A threonine on an exposed strand, with the binder's aromatic rings gathered around it, marks the site we are looking at. It belongs to our target, a lipoprotein from Bacteroidales, and the binder is a nanobody. All structures and binding outcomes here are computed rather than measured.

Here is the target: MKKIFLAIAIAVMAMTTQSCLHGYEDYETTAVVEVVIPDSIELVQMQGTITLRNLSNGYKYSSSAFNLSSVQMDLMRGAYSLEAEGTLRFVNKKDKEKNKEVKYFRSSSDYVEITDHPTTIKAKLIFM

And here is the starting nanobody: QVQLVESGGGLVQPGGSLRLSCAASGFTFSTSNFAWFRQAPGKEREGVSWLFSDDPNPTYVDSVKDRFTISRHNANNTVYLQMNMLKPEDTAIYYCAAYVPIRGGRPGSNNFYWGQGTQVTVSS

Numbering runs sequentially along each chain and follows no antibody scheme. Our threonine is the target's T87. The binder's CDR2 covers it along with the target's R89 and V102, while CDR3 reaches across the target's Q47 strand to the loop from S64 to N67. The framework meets the target's E85 and Y104. Each trial modifies the best design so far, which we call the reference.

Trial 1 makes the change S109->G in CDR3, and the predicted hold on the target is looser. Serine only grazes the target's F66, and glycine grazes A65 and F66, so the contacts explain little. Glycine may make the loop too flexible. We keep serine.

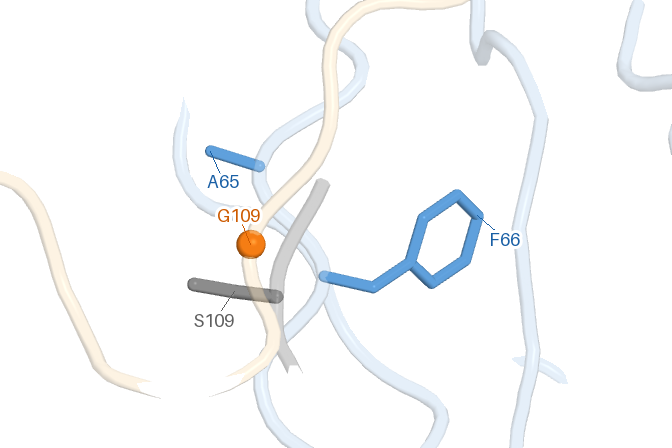
S109->G beside the target's A65 and F66, with the old side chain in gray, the new in orange and target residues in blue. Only one of the repeated predictions is pictured each time, with dashes for its possible hydrogen bonds; the text follows the consensus of the predictions, so the two can differ.

In trial 2, D55->H, Y99->F and N111->F are predicted to weaken binding greatly. In the reference, the binder's D55 and N111 brush the target's R89 and S64 respectively, while Y99 rests on Q47 and T87 and hydrogen-bonds to T87. The variant cannot be placed reliably. Losing the tyrosine hydroxyl could matter, but so could either other change.

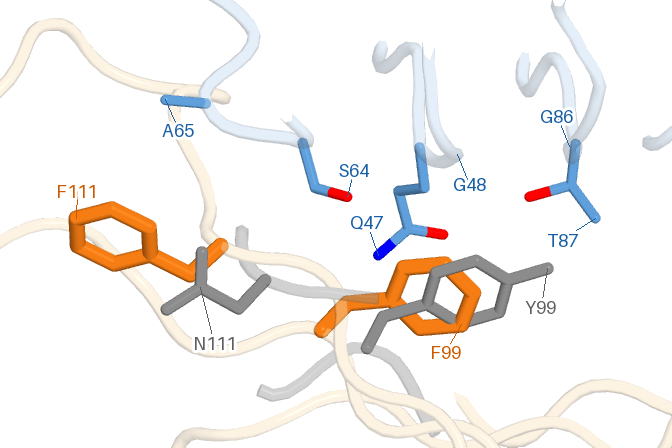
Y99->F and N111->F near the target's Q47, S64 and T87.

The binder bearing F52->L, trial 3, is expected to engage the target far less tightly than the reference does. This CDR2 phenylalanine lies across the target's T87, R89 and V102, and with leucine no convincing complex emerges. A broad, flat ring probably covers that surface in a way a smaller, branched chain cannot.

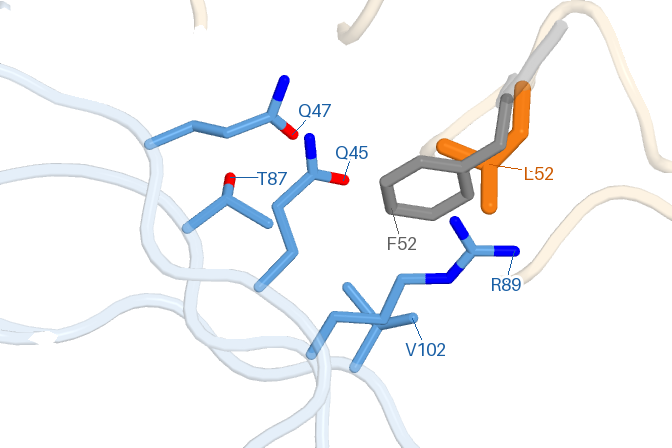
F52->L, laid onto the reference pose, with the target's T87, R89 and V102.

Trial 4 combines D54->Q, T59->Y and G108->T. The predicted hold is far looser. Beforehand, the binder's D54 forms a salt bridge with the target's R89, T59 leans on V102, and the backbone of G108 hydrogen-bonds to Q45. Afterward, the binding geometry is uncertain. Lost charge and added bulk are both plausible causes.

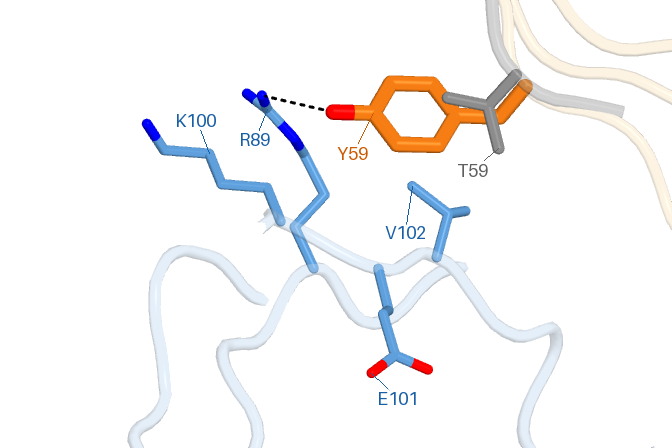
T59->Y beside the target's K100, E101 and V102.

For trial 5, F52->Q, T59->Y and Y99->R are computed to weaken binding sharply. The binder gives up rings that sit against the target's T87 and enlarges a side chain next to V102, leaving no dependable pose. Flexible polar chains may be poor substitutes for those rings.

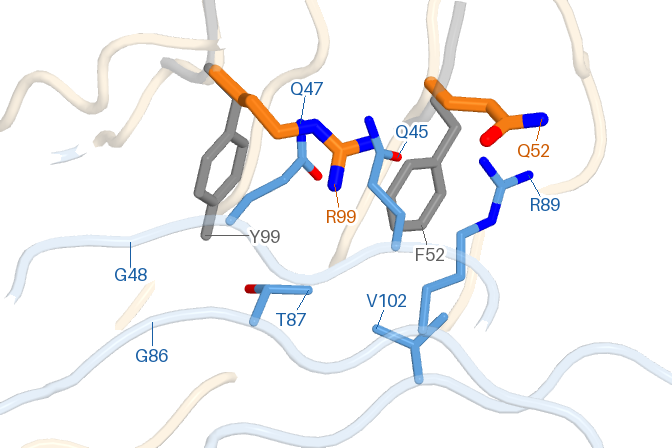
Y99->R and F52->Q, overlaid on the reference pose, around the target's Q47, T87 and R89.

With F52->E, N110->R and F112->Y, the binder in trial 6 is predicted to engage much less tightly than the reference. In CDR3, the original N110 and F112 lie against the target's Q47 and G48 respectively. The new contacts cannot be established. Putting a charge in place of the F52 ring is a likely culprit, though it is not isolated here.

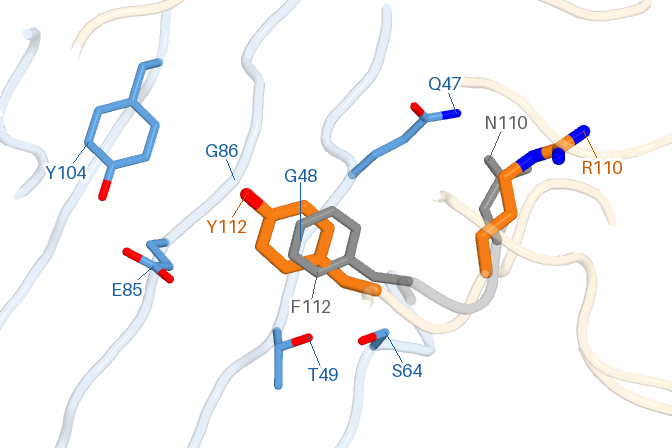
F112->Y and N110->R near the target's Q47, G48 and T49.

Trial 7 brings N110->D, N111->L and F112->Y. The modelled hold is tighter. The binder's Y112 keeps the old ring's contact with the target's G48 and adds Q47. Glycine has no side chain, so it plausibly leaves room for a ring against the strand. D110 leaves Q47 and only skims S64 and A65, while position 111 still just brushes S64.

In the framework, F37 gains contact with the target's G86, and R45 with Y104. Meanwhile the binder's Y99 loses its packing and hydrogen bond with T87, and I102 comes off A65. No single change can take the credit, and all three enter the reference.

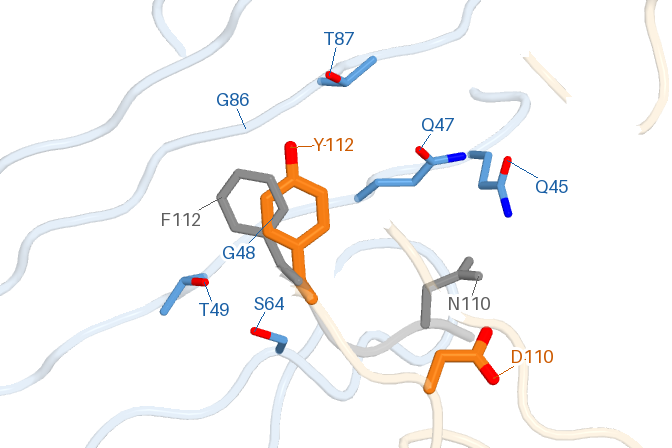
F112->Y and N110->D with the target's Q45, Q47, G48 and S64.

In trial 8, S109->Y is predicted to weaken binding. Serine and tyrosine alike make only glancing contact with the target's A65, and the binder's F37 loses its contact with G86. The ring seems to add bulk without finding a surface to cover. Serine stays.

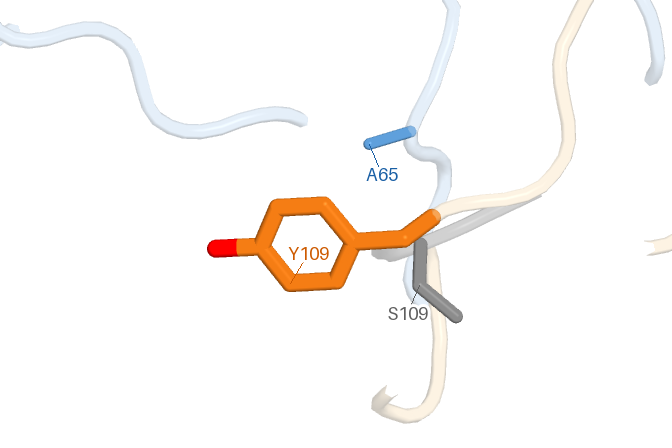
S109->Y beside the target's A65.

The binder in trial 9, bearing N33->H, Y99->H and Y112->F, is expected to engage far less tightly than the reference. Before the changes, N33 in CDR1 grazes the target's Q45 and Q47, and both tyrosines rest on Q47, with Y112 also covering G48. The variant has no trustworthy placement, perhaps because so much changes around Q47 at once.

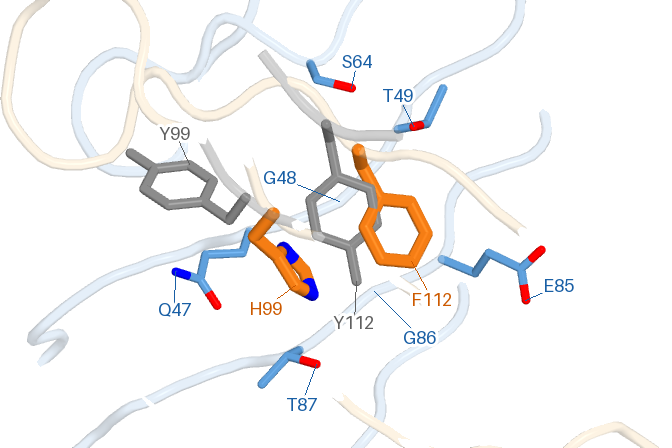
Y112->F and Y99->H near the target's Q47, G48 and T87.

Trial 10 changes only N33->D, and the predicted hold tightens. Where asparagine merely brushes the target's Q45 and Q47, aspartate makes a hydrogen bond to Q47. The two are nearly the same size, but a carboxylate is a stronger acceptor for a glutamine's amide hydrogens, which probably explains the gain. It comes even though the binder's F37 loses contact with the target's G86, and W50 with K103. D33 joins the reference.

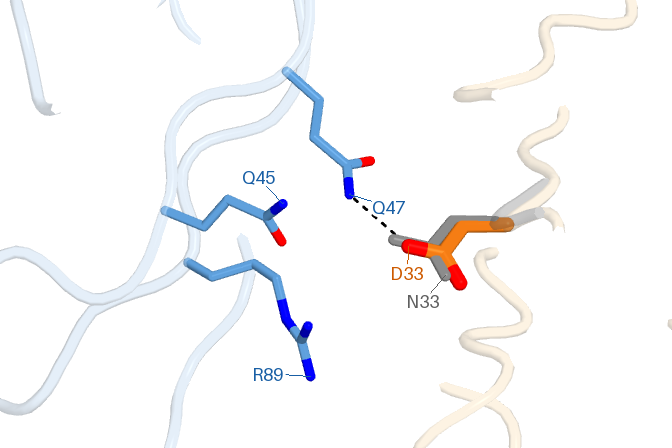
N33->D with the target's Q45, Q47 and R89.

For trial 11, Y99->N, G108->Q and Y112->V are computed to weaken binding. The binder's N99 still meets the target's Q47, and V112 keeps Q47 and G48 while adding S64. Q108 trades glycine's faint touch on A65 for a hydrogen bond to the V44 backbone. Elsewhere, the binder's W50 gains Y104 and D110 bonds to Q45. These contacts do not explain the loss, though smaller side chains may cover the strand less fully than tyrosines.

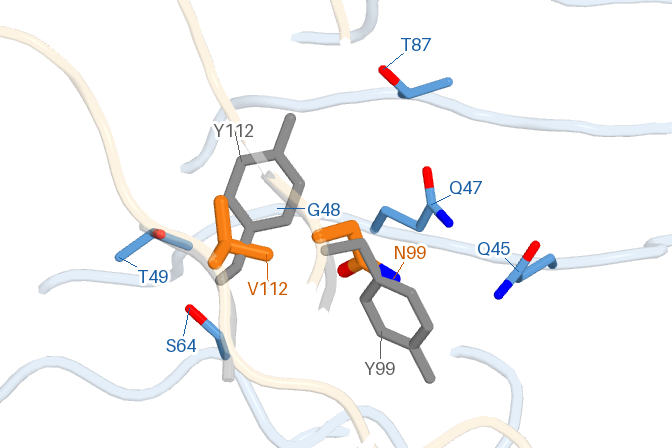
Y112->V and Y99->N beside the target's Q47, G48 and S64.

Carrying D54->W and Y99->L, the binder in trial 12 is predicted to engage much less tightly than the reference. Tryptophan cannot reproduce aspartate's salt bridge with the target's R89, and leucine removes a ring from the target's Q47. Either could explain why no reliable complex appears.

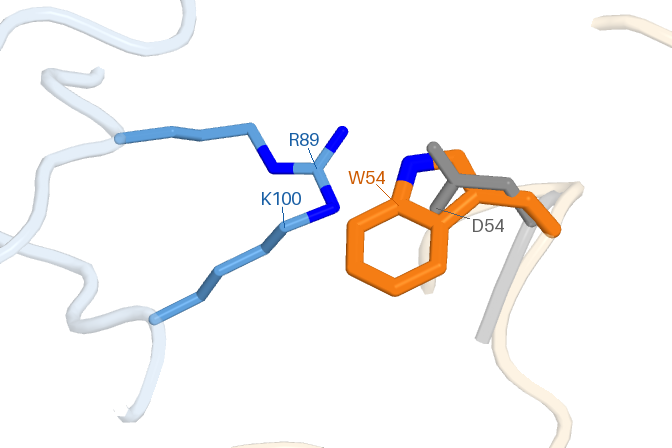
D54->W, superimposed on the reference pose, with the target's R89 and K100.

Trial 13 pairs Y99->F with Y112->N. The computed hold is far looser. The binder's F99 stays on the target's Q47. N112 keeps G48, gives up Q47 and hydrogen-bonds to T49 and S64, while the framework's W114 loses its bond to T49. The binder's W50 and R106 actually gain packing, so the contacts leave the size of this drop unexplained.

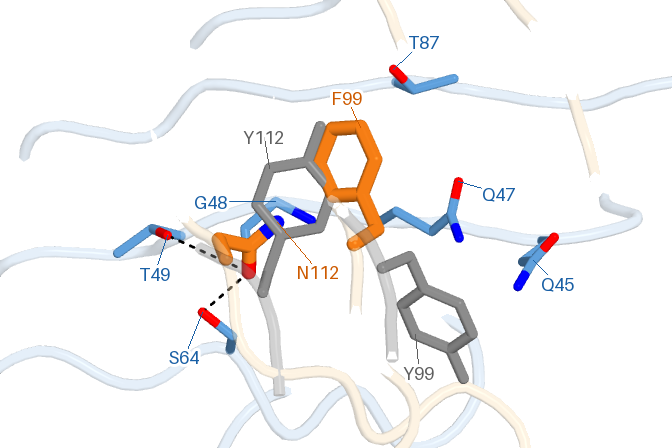
Y112->N and Y99->F near the target's Q47, G48, T49 and S64.

In trial 14, F52->V alone is predicted to weaken binding severely. The ring spanning the target's T87, R89 and V102 is gone, and the pose becomes uncertain. As with leucine, being hydrophobic appears to be insufficient here.

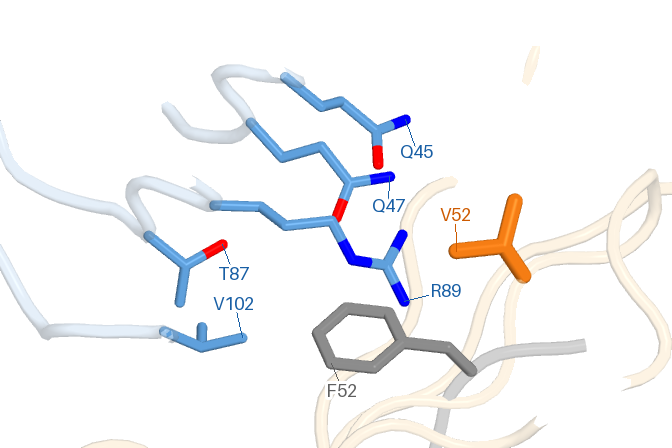
F52->V with the target's T87, R89 and V102.

The binder bearing L111->N and Y112->Q, trial 15, is expected to engage more tightly than the reference. Position 111 returns to asparagine and still only skims the target's S64. Q112 keeps G48, releases Q47 and hydrogen-bonds to T49, as the binder's W114 loses its own bond there. The binder's Y99 recovers its packing and hydrogen bond with T87, and W50 regains K103. Glutamine may suit the T49 hydroxyl while letting Y99 settle, but the two changes are not tested apart. Both carry forward.

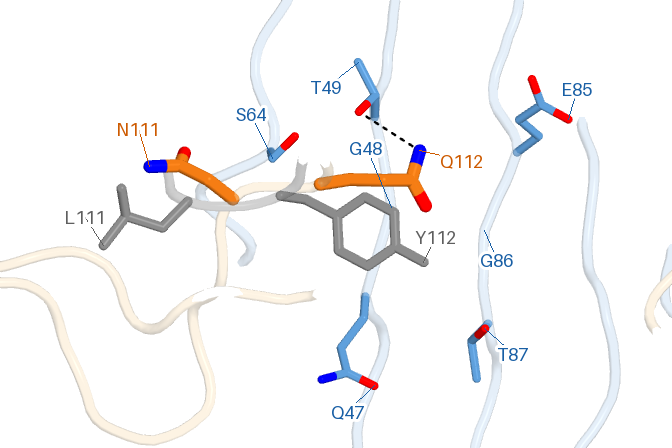
Y112->Q and L111->N beside the target's G48, T49 and S64.

Trial 16 introduces Y99->S, I102->D and D110->E. The predicted hold is much looser. The binder's S99 retains the target's Q47 but no longer reaches T87, and D102 finds no stable partner where isoleucine sits on A65. E110 preserves the hydrogen bonds that D110 by now makes to Q45 and Q47. The binder's G108, S109 and Q112 lose their bonds to Q45, F66 and T49 respectively, although the Q112 backbone gains one to S64. This suggests a shift across much of CDR3.

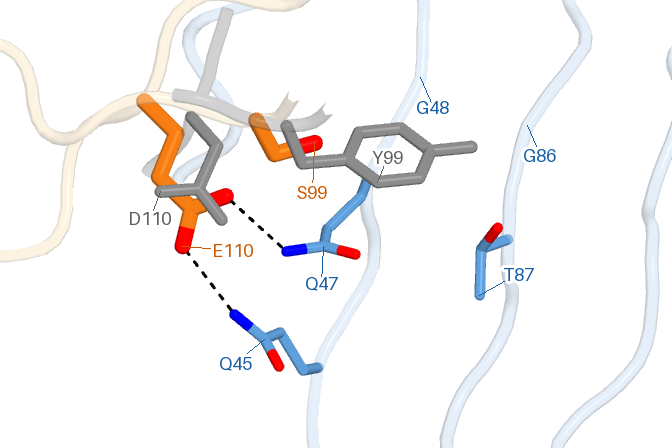
D110->E and Y99->S with the target's Q45, Q47 and T87.

For trial 17, D33->E, F52->R and S109->K are computed to weaken binding greatly. In the reference, D33 bonds to the target's Q47, S109 bonds to the F66 backbone, and F52 lies against R89 and its neighbours. The variant cannot be positioned with confidence. An arginine facing R89 could be repelled, although the other changes may contribute.

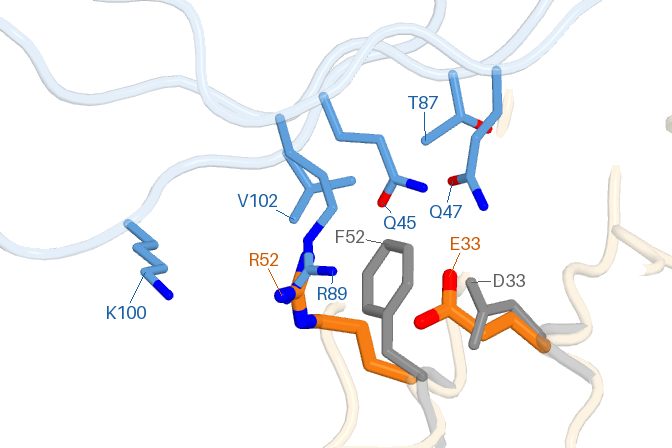
F52->R and D33->E, laid onto the reference pose, near the target's Q47, T87 and R89.

With F52->E, R106->E and S109->N, the binder in trial 18 is predicted to engage far less tightly than the reference. These changes replace the ring over the target's T87, the arginine resting on N67 and the serine bonded to the F66 backbone, and no credible pose remains. Glutamate at position 52 might seem a natural partner for the target's R89, but nothing suggests that it makes up for the ring.

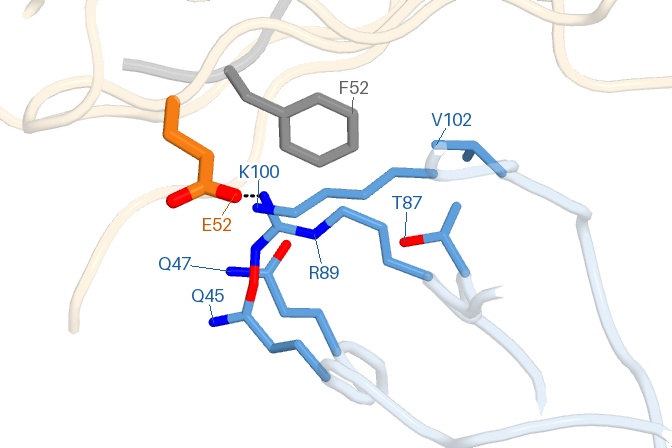
F52->E beside the target's T87, R89 and V102.

The best design, then, comes from trial 15. It differs from the start by N33->D, N110->D and F112->Q, and it is predicted to bind far better, with a confidently modelled interface.

Here is its sequence: QVQLVESGGGLVQPGGSLRLSCAASGFTFSTSDFAWFRQAPGKEREGVSWLFSDDPNPTYVDSVKDRFTISRHNANNTVYLQMNMLKPEDTAIYYCAAYVPIRGGRPGSDNQYWGQGTQVTVSS

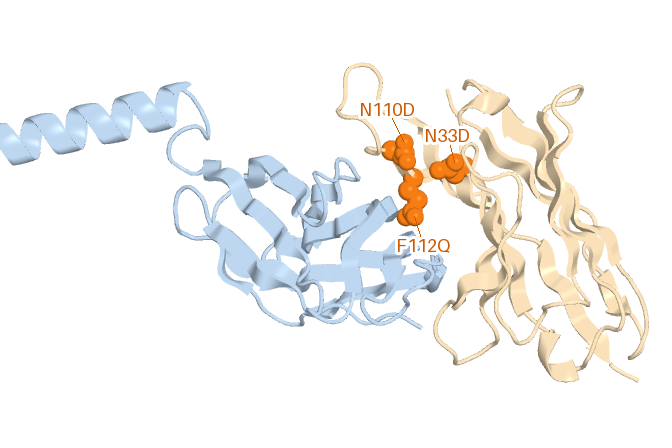
The whole final complex, with the target in pale blue, the binder in pale orange and side chains that differ from the start as orange spheres.

So what does this target want? The predictions favor aromatic cover around its T87, supplied by the binder's W50, F52 and Y99. The case is clearest for F52, where leucine and valine each cost a great deal alone. Every replacement of Y99 also fares worse, though always alongside other changes. The favored designs keep the binder's D54 paired with the target's R89, and the framework's F37, R45 and W114 against E85 and Y104, although those framework residues and W50 are never varied.

Along the target's Q45, Q47 and T49, the predictions favor hydrogen-bonding partners: aspartate at binder positions 33 and 110, and glutamine at 112. Only D33 shows its benefit in isolation. They also favor serine at 109 over glycine or tyrosine. What they advise against is shrinking or charging the central rings, or assuming that an extra hydrogen bond elsewhere will pay for losing one of them.